# Designing a minibinder around a tyrosine on an FHA domain

A lone tyrosine sits on a strand of this binding site, offering an aromatic ring and a hydroxyl on a largely polar surface. It belongs to our target, a bacterial FHA domain-containing protein.

Target sequence: MSNHENSGSQSGPETTSIQIVADVLSTAAHHKLTEGEQNAVASLPPGSALLLETNGGLTGARFLLDRDEVVAGRHPACSVFLDDVTVSRRHAEFIRRGTTFEIVDHASLNGTYVNGDRVNTKLLENGDEVQIGKFRFTFYHSVQNGS

Starting minibinder, 75 residues: SMRAEYERIKGLEGRLTPLEALHLYAQLRIEYSEDEEDRARIRRLAAEAPEYTDEELRSLVAFNKERIEIQIARQ

Predicted starting complex, target first:
């Protein structure tokens, strides 16, 4: 019997050769990540996260969330600086909650949206779409949490 | 329906100033909004709208149209 007939009933070899990081990144996300984006997410330090701009721009903007509190807004002092009138000066804040972040709206004029829903607060999960004014992001926290 | 009203306003845009367009789209969002906090935010936006430049108003119009389109798509 030739060896070209694979053991199709055995899924172990393929799953054991795949890194856990790749499984967590899931290819079923709303937004297809480039290989560069996948590597950036996979390399996130424990307790950190990324916001990846998703609205098809050539910028490929990304923001690292590497502190306990990170402010997003139109004011130049904001760490997530979003320069458009649709964004309030101090629009929202990302607050570290263990291995992920909670987004908190700061009574913004145009609201903060997660997966299309306006939120006052939400504990973020990987793949969540965040909209602040005209800017849209996909959120990913580190899966190398050290915990 | 929200879609029918949206398409009607889009058909008028060539005859509207950016301020007039923003007010019409804001009114549409308020009519179909599910909660008072959301309606209150949109009313504040409409009240502040005269303070914006036309360029800023066009950005706000685009934002409000996107919110309307999302809500329509969910129906």
């Amino acid at each position: 019997m030739s060896n070209h007939e694979n053991s199709g009933s055995q899924s172990g070899p393929e799953t054991t050769s795949i890194q856990i990081v790749a499984d967590v990144l899931s290819t079923a996300a709303h937004h297809k990540l480039t290989e560069g984006e996948q590597n950036a997410v996979a390399s996130l330090p424990p307790g950190s996260a990324l916001l990846l701009e998703t609205n098809g721009g050539l910028t490929g903007a990304r923001f690292l969330l590497d502190r306990d509190e990170v402010v997003a807004g139109r004011h130049p002092a904001c760490s997530v600086f979003l320069d458009d009138v649709t964004v309030s000066r101090r629009h929202a804040e990302f607050i570290r909650r263990g291995t992920t972040f909670e987004i908190v709206d700061h009574a913004s004029l145009n609201g903060t949206y997660v997966n299309g829903d306006r939120v006052n607060t939400k504990l973020l999960e990987n793949g969540d779409e965040v909209q602040i004014g005209k800017f849209r992001f996909t959120f990913y926290h580190s899966v190398q949490n050290g915990s | 329906s929200m879609r029918a009203e949206y398409e009607r306003i889009k058909g008028l845009e060539g005859r509207l100033t950016p301020l007039e367009a923003l007010h019409l789209y804001a009114q549409l969002r308020i009519e179909y909004s599910e909660d008072e906090e959301d309606r209150a935010r949109i009313r504040r936006l409409a009240a502040e709208a005269p303070e914006y430049t036309d360029e800023e108003l066009r950005s706000l119009v685009a934002f409000n149209k996107e919110r309307i389109e999302i809500q329509i798509a969910r129906q």

The tyrosine is the target's Tyr113, and the helical binder approaches the site mainly with its third and fourth helices. Each design below mutates the running best, initially the starting binder, and is compared with it. All structures and binding outcomes here are computed, and none comes from an experiment.

## Arg41Tyr and Phe63His

Binder Arg41, on helix 3, forms a salt bridge with target Asp105 and hydrogen bonds with Ser108. Phe63, on helix 4, rests against target Thr86, Asn110 and Gly133. Computed binding drops sharply. No reliable pose emerges, and either mutation could be responsible.

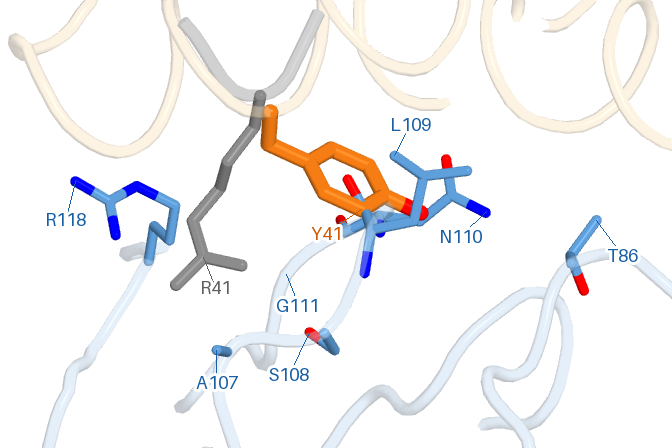
Arg41Tyr laid onto the earlier pose, with the old side chain gray, the new one orange, and target residues including Ser108 and Arg118 blue. Only one of the repeated predictions is pictured each time, with dashes for its possible hydrogen bonds; the text counts only contacts that most of the models share.

## Tyr52Ile

From a binder loop, Tyr52 leans on target Val85. Isoleucine is expected to hurt badly. It makes no consistent contact with the target, probably because it lacks the ring's reach.

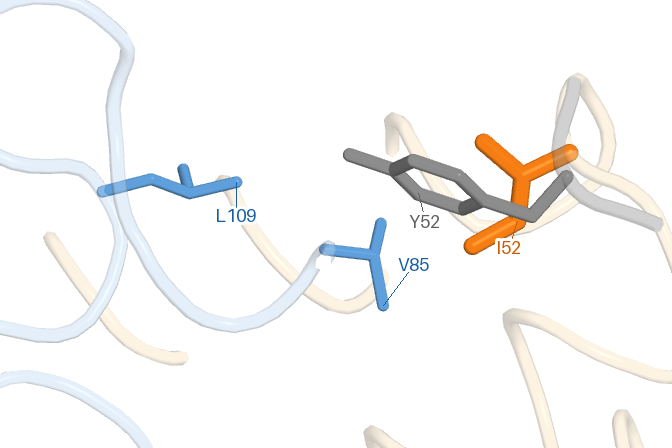
Tyr52Ile beside target Val85 and Leu109.

## Arg29Tyr and Arg41Asn

Binder Arg29, on helix 2, hydrogen-bonds to target Tyr113, while Arg41 engages target Asp105 and Ser108. The pair underperforms severely in silico. With the binder's placement uncertain, contacts cannot explain why.

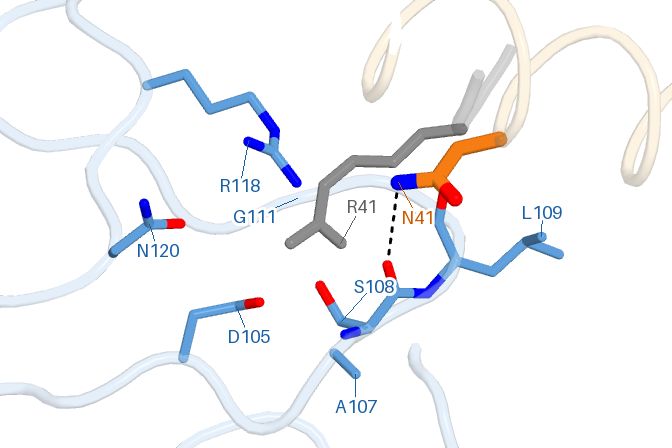
Arg41Asn with target Asp105, Ser108 and Arg118.

## Arg41Ile and Leu45Tyr

This design replaces Arg41, the partner of target Asp105 and Ser108, and its helix 3 neighbor Leu45, which touches target Leu109. Computed binding goes far down. Ile41 only grazes target Leu109 and Asn110, while Tyr45 meets the former and hydrogen-bonds to the latter. Lost polar contacts or added bulk could each be to blame.

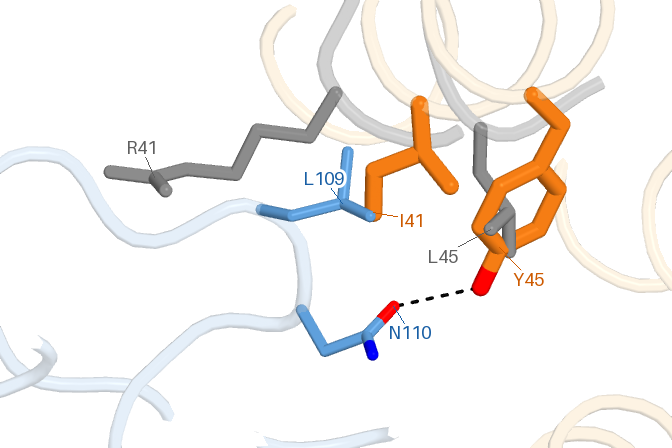
Arg41Ile and Leu45Tyr near target Leu109 and Asn110, with the old binder laid onto the new pose.

## Leu60Tyr

Leu60, on binder helix 4, sits against target Val85 and Thr86. Tyrosine brings a large predicted loss. It keeps both contacts and adds a hydrogen bond to the Val85 backbone, but binder Leu45 leaves target Leu109. The larger ring may shift how the binder sits.

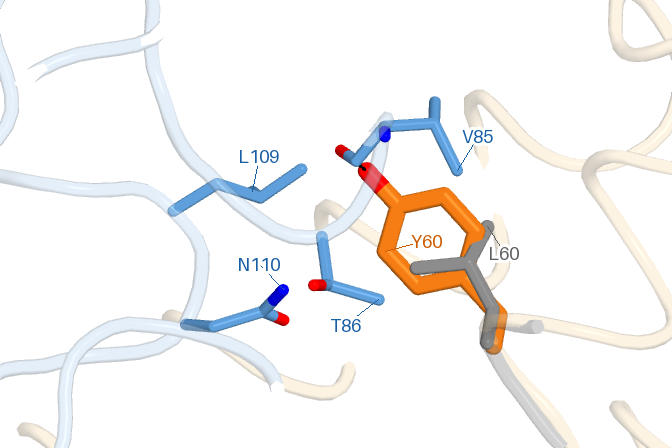
Leu60Tyr with target Val85, Thr86 and Leu109.

## Glu66Ile

Binder Glu66, on helix 4, hydrogen-bonds to target Gln131 and pairs with Arg136. Computed binding holds level, and the mutation is not kept. Ile66 lies against target Lys134 and Arg136, and several contacts shift elsewhere. Nonpolar contact may make up for the lost polar bonds.

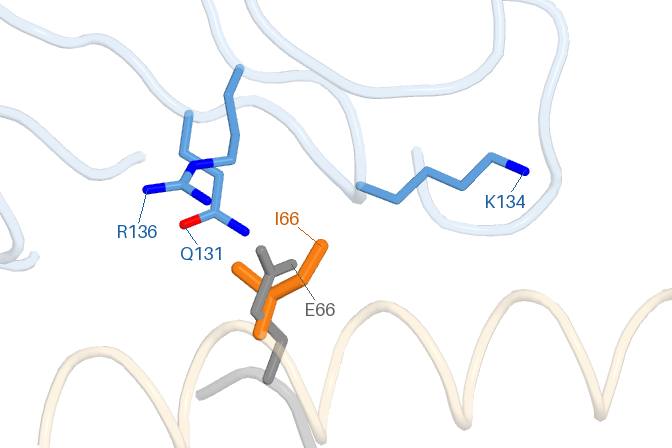
Glu66Ile with target Gln131, Lys134 and Arg136.

## Arg67Gly

Next along the binder, Arg67 lies against target Tyr113 and hydrogen-bonds to Gln131 and the Gly116 backbone. Glycine underperforms by a wide margin in silico, with no dependable pose. Removing the side chain probably uncovers the tyrosine and may also loosen the helix.

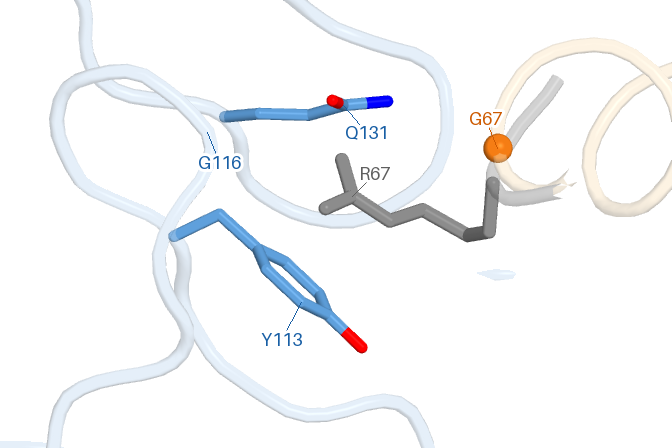
Arg67Gly laid onto the earlier pose, with target Tyr113, Gly116 and Gln131.

## Asp35Asn and Leu60Met

Asp35, in a binder loop, forms a salt bridge with target Arg118, and Leu60 touches target Val85 and Thr86. Predicted binding is essentially unchanged, so the starting binder stays. Asn35 only brushes the arginine, while Met60 keeps both of leucine's contacts, suggesting that a flexible nonpolar substitute fits.

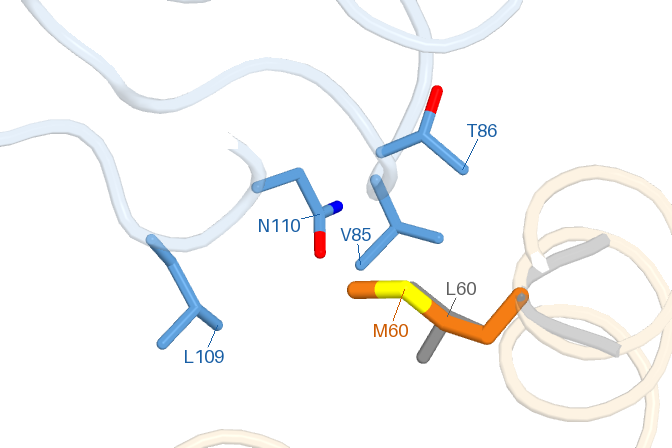
Leu60Met beside target Val85 and Thr86.

## Glu66Ser and Arg67Val

Both binder residues hydrogen-bond to target Gln131; Glu66 also reaches target Arg136, and Arg67 target Tyr113 and Gly116. Computed binding goes up, making this the running best.

Ser66 makes only light contact, while Val67 rests on target Tyr113. Binder Asp38 gives up its salt bridge with target Arg118 to touch and hydrogen-bond to that tyrosine. Smaller side chains may let the binder settle around the ring, though neither mutation can be credited alone.

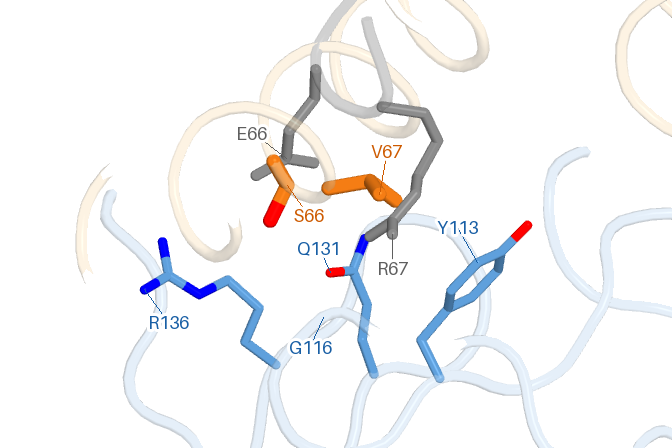
Glu66Ser and Arg67Val with target Tyr113, Gly116, Gln131 and Arg136.

## Phe63Val and Arg74Leu

Binder Phe63 now touches target Thr86, Asn110, Tyr113, Gly133 and Lys134. Arg74, at the end of helix 4, bonds to target Asp117 and the Asn115 backbone. These mutations are expected to hurt greatly. No trustworthy pose results; plausibly valine cannot fill the ring's space, though its effect is not isolated.

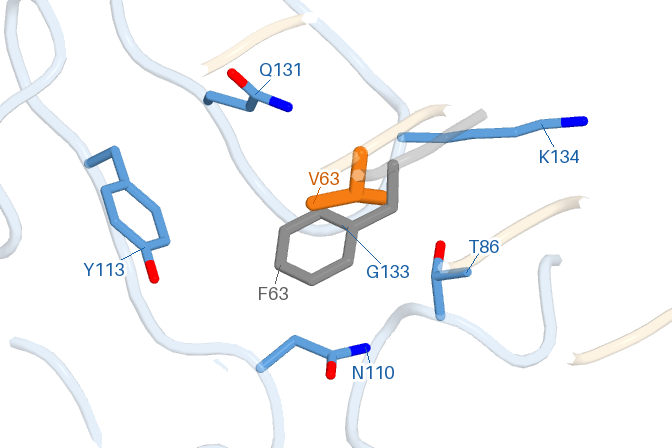
Phe63Val among target Thr86, Asn110, Tyr113 and Gly133.

## Leu60Lys and Arg74Met

Binder Leu60 contacts target Thr86, and Arg74 holds target Asn115 and Asp117. Computed binding falls steeply, leaving the pose unresolved. A charge in leucine's nonpolar seat may be costly, but the arginine's bonds are removed too.

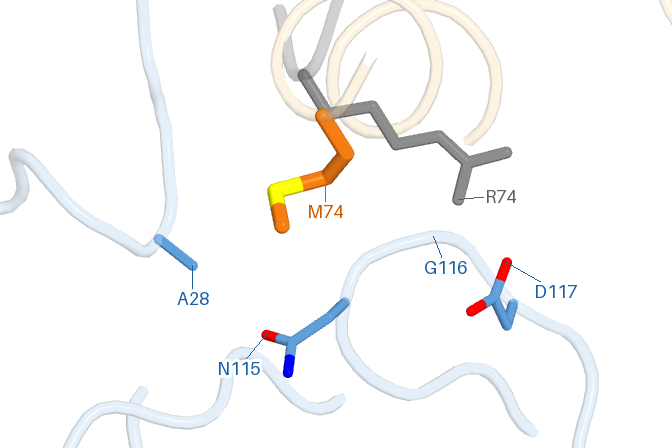
Arg74Met near target Asn115, Gly116 and Asp117.

## Arg41Ile

In the running best, Arg41 hydrogen-bonds to the target's Ser108 backbone, touches Asn110 and Gly111, and lies near Arg118. Isoleucine outperforms it in silico and is carried forward.

Ile41 rests on target Asn110, and removing a positive charge beside target Arg118 likely relieves repulsion. The earlier uncharged replacements, including this very mutation, came with second mutations and in a different background, which may have masked any benefit.

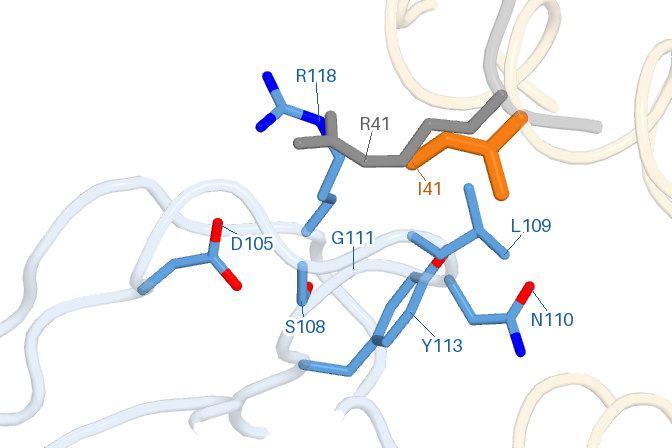
Arg41Ile with target Ser108, Asn110, Gly111 and Arg118.

## Arg74Tyr

Binder Arg74 still pairs with target Asp117 and bonds to the Asn115 backbone. Tyrosine makes little predicted difference and is not adopted. It touches target His30, Asn115 and Glu129 and hydrogen-bonds to Asn115, apparently an even trade for the salt bridge.

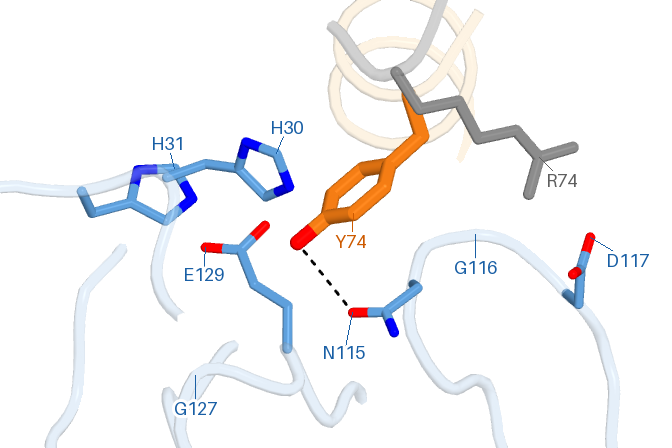
Arg74Tyr with target His30, Asn115, Asp117 and Glu129.

## Ile70Val and Arg74Gln

Ile70, on binder helix 4, nestles against target Asn115, Gly116 and Arg136, a turn away from Arg74's bridge to target Asp117. Computed binding stays about the same, and the running best stands. Val70 preserves isoleucine's contacts and Gln74 touches target Asn115, again suggesting that the bridge is dispensable.

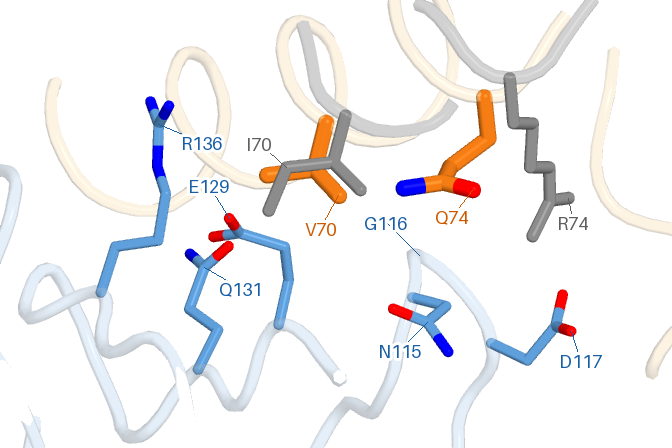
Ile70Val and Arg74Gln with target Asn115, Gly116, Asp117 and Arg136.

## Arg44Lys and Glu56Lys

Binder Arg44, on helix 3, hydrogen-bonds to target Asn110 and the Leu109 backbone. Glu56, on helix 4, touches target Val85. The design badly underperforms in silico. Lys56 keeps its contact, but Lys44 finds no stable partner. Lysine may be unable to reproduce arginine's branched hydrogen bonding, although the charge reversal at position 56 could also contribute.

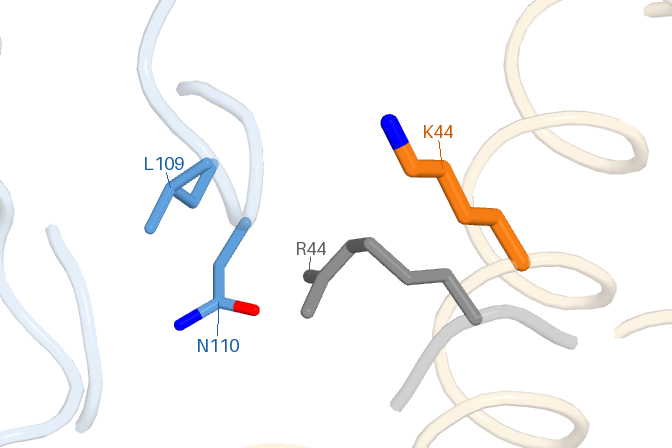
Arg44Lys beside target Leu109 and Asn110.

## Leu45Ile and Glu69Lys

Binder Leu45 now just skims target Asn110, while Glu69, on helix 4, forms a salt bridge with target Arg136. The pair is expected neither to help nor to hurt, and is not kept. Ile45 remains peripheral, and Lys69 puts a positive charge near the arginine. The contacts do not explain why that is tolerated.

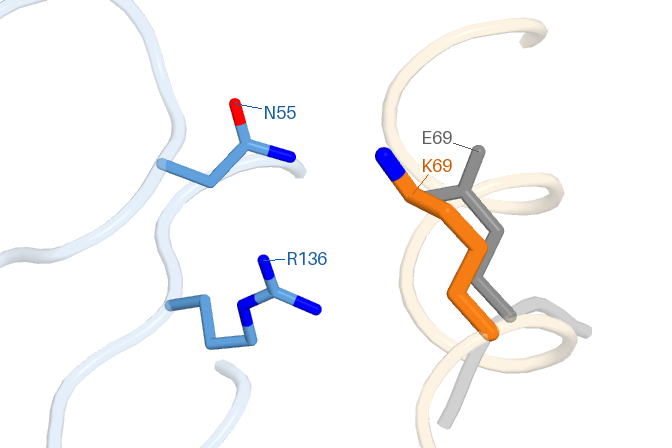
Glu69Lys with target Asn55 and Arg136.

## Glu56Val and Ile70Glu

Binder Glu56 meets target Val85, and Ile70 covers target Asn115, Gly116 and Arg136. Predicted binding plunges, and no clear pose remains. Burying a carboxylate where isoleucine sat is one possible cause; valine's weak preference for helices is another.

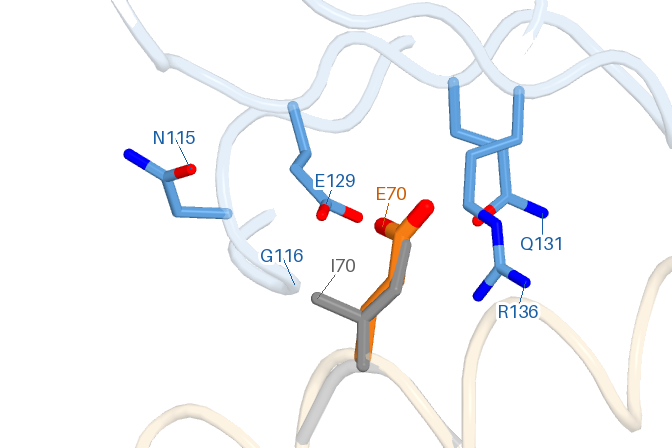
Ile70Glu laid onto the earlier pose, with target Asn115, Gly116 and Arg136.

## Asp35Tyr and Ile70Tyr

Tyrosines replace binder Asp35, which pairs with target Arg118, and Ile70, which lies over target Asn115, Gly116 and Arg136. Computed binding goes down heavily. The binder cannot be placed with confidence, so crowding by either ring is only a guess.

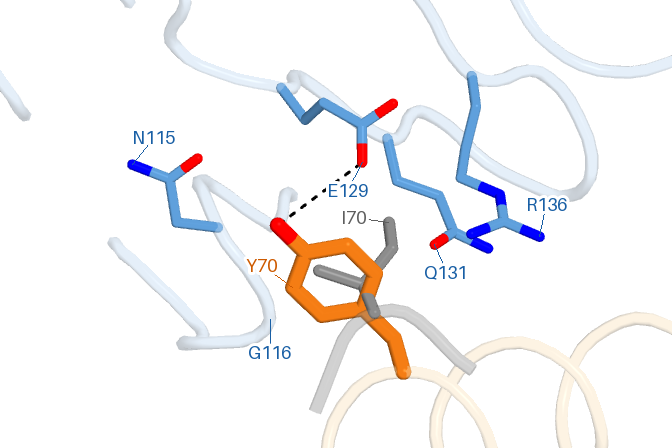
Ile70Tyr near target Asn115, Gly116 and Arg136.

## Ala62Tyr and Val67Tyr

On binder helix 4, Ala62 touches target Lys134 and Val67 touches target Tyr113. The design underperforms in silico and is set aside. Both tyrosines retain those partners, and Tyr62 adds target Leu58, but binder Ser66 loses a hydrogen bond to target Gln131 and Ile70 leaves target Asn115. The extra bulk may nudge the helix outward.

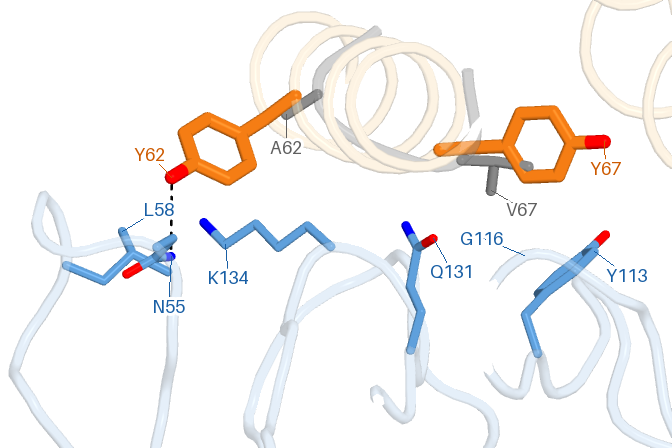
Ala62Tyr and Val67Tyr with target Leu58, Tyr113, Gln131 and Lys134.

## What this target wants

The best design overall carries Arg41Ile, Glu66Ser and Arg67Val. It outperforms the starting binder in silico, with a confidently predicted interface.

Final sequence: SMRAEYERIKGLEGRLTPLEALHLYAQLRIEYSEDEEDRAIIRRLAAEAPEYTDEELRSLVAFNKSVIEIQIARQ

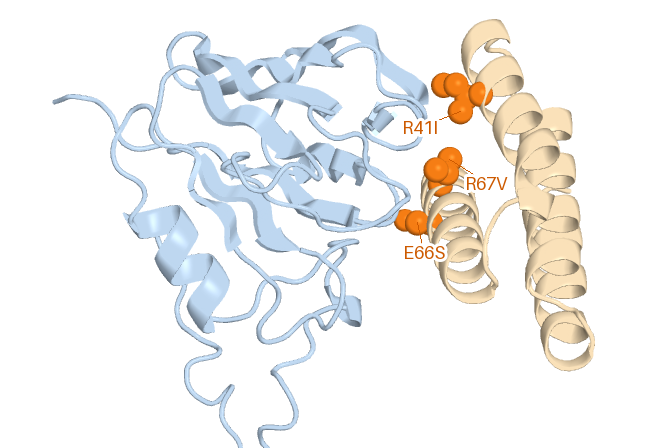
The final complex, with the target pale blue, the binder pale orange and the mutated side chains as orange spheres.

The predictions favor a binder that surrounds target Tyr113. Binder Arg29 and Asp38 supply hydrogen bonds, while aromatic Phe63 and compact Val67 supply nonpolar contact, with small Ser66 alongside bonding to target Gln131. At binder position 41, near the target's positive Arg118, isoleucine is preferred to arginine, while the binder's acidic Asp35 and Glu37 pair with that charge.

Around target Val85 and Thr86, the predictions favor keeping binder Tyr52 and a leucine or methionine at position 60. They also support Arg44 against target Leu109 and Asn110, and isoleucine or valine at position 70, although the evidence for positions 44, 63 and 70 comes only from paired mutations. The salt bridges made by binder residues 35, 69 and 74 appear negotiable.

The clearest things to avoid are glycine at 67, isoleucine at 52 and tyrosine at 60. Paired mutations also caution against charges at 60 or 70 and large rings at 67 or 70. On this surface, a side chain that fits seems to do more for computed binding than an extra polar bond.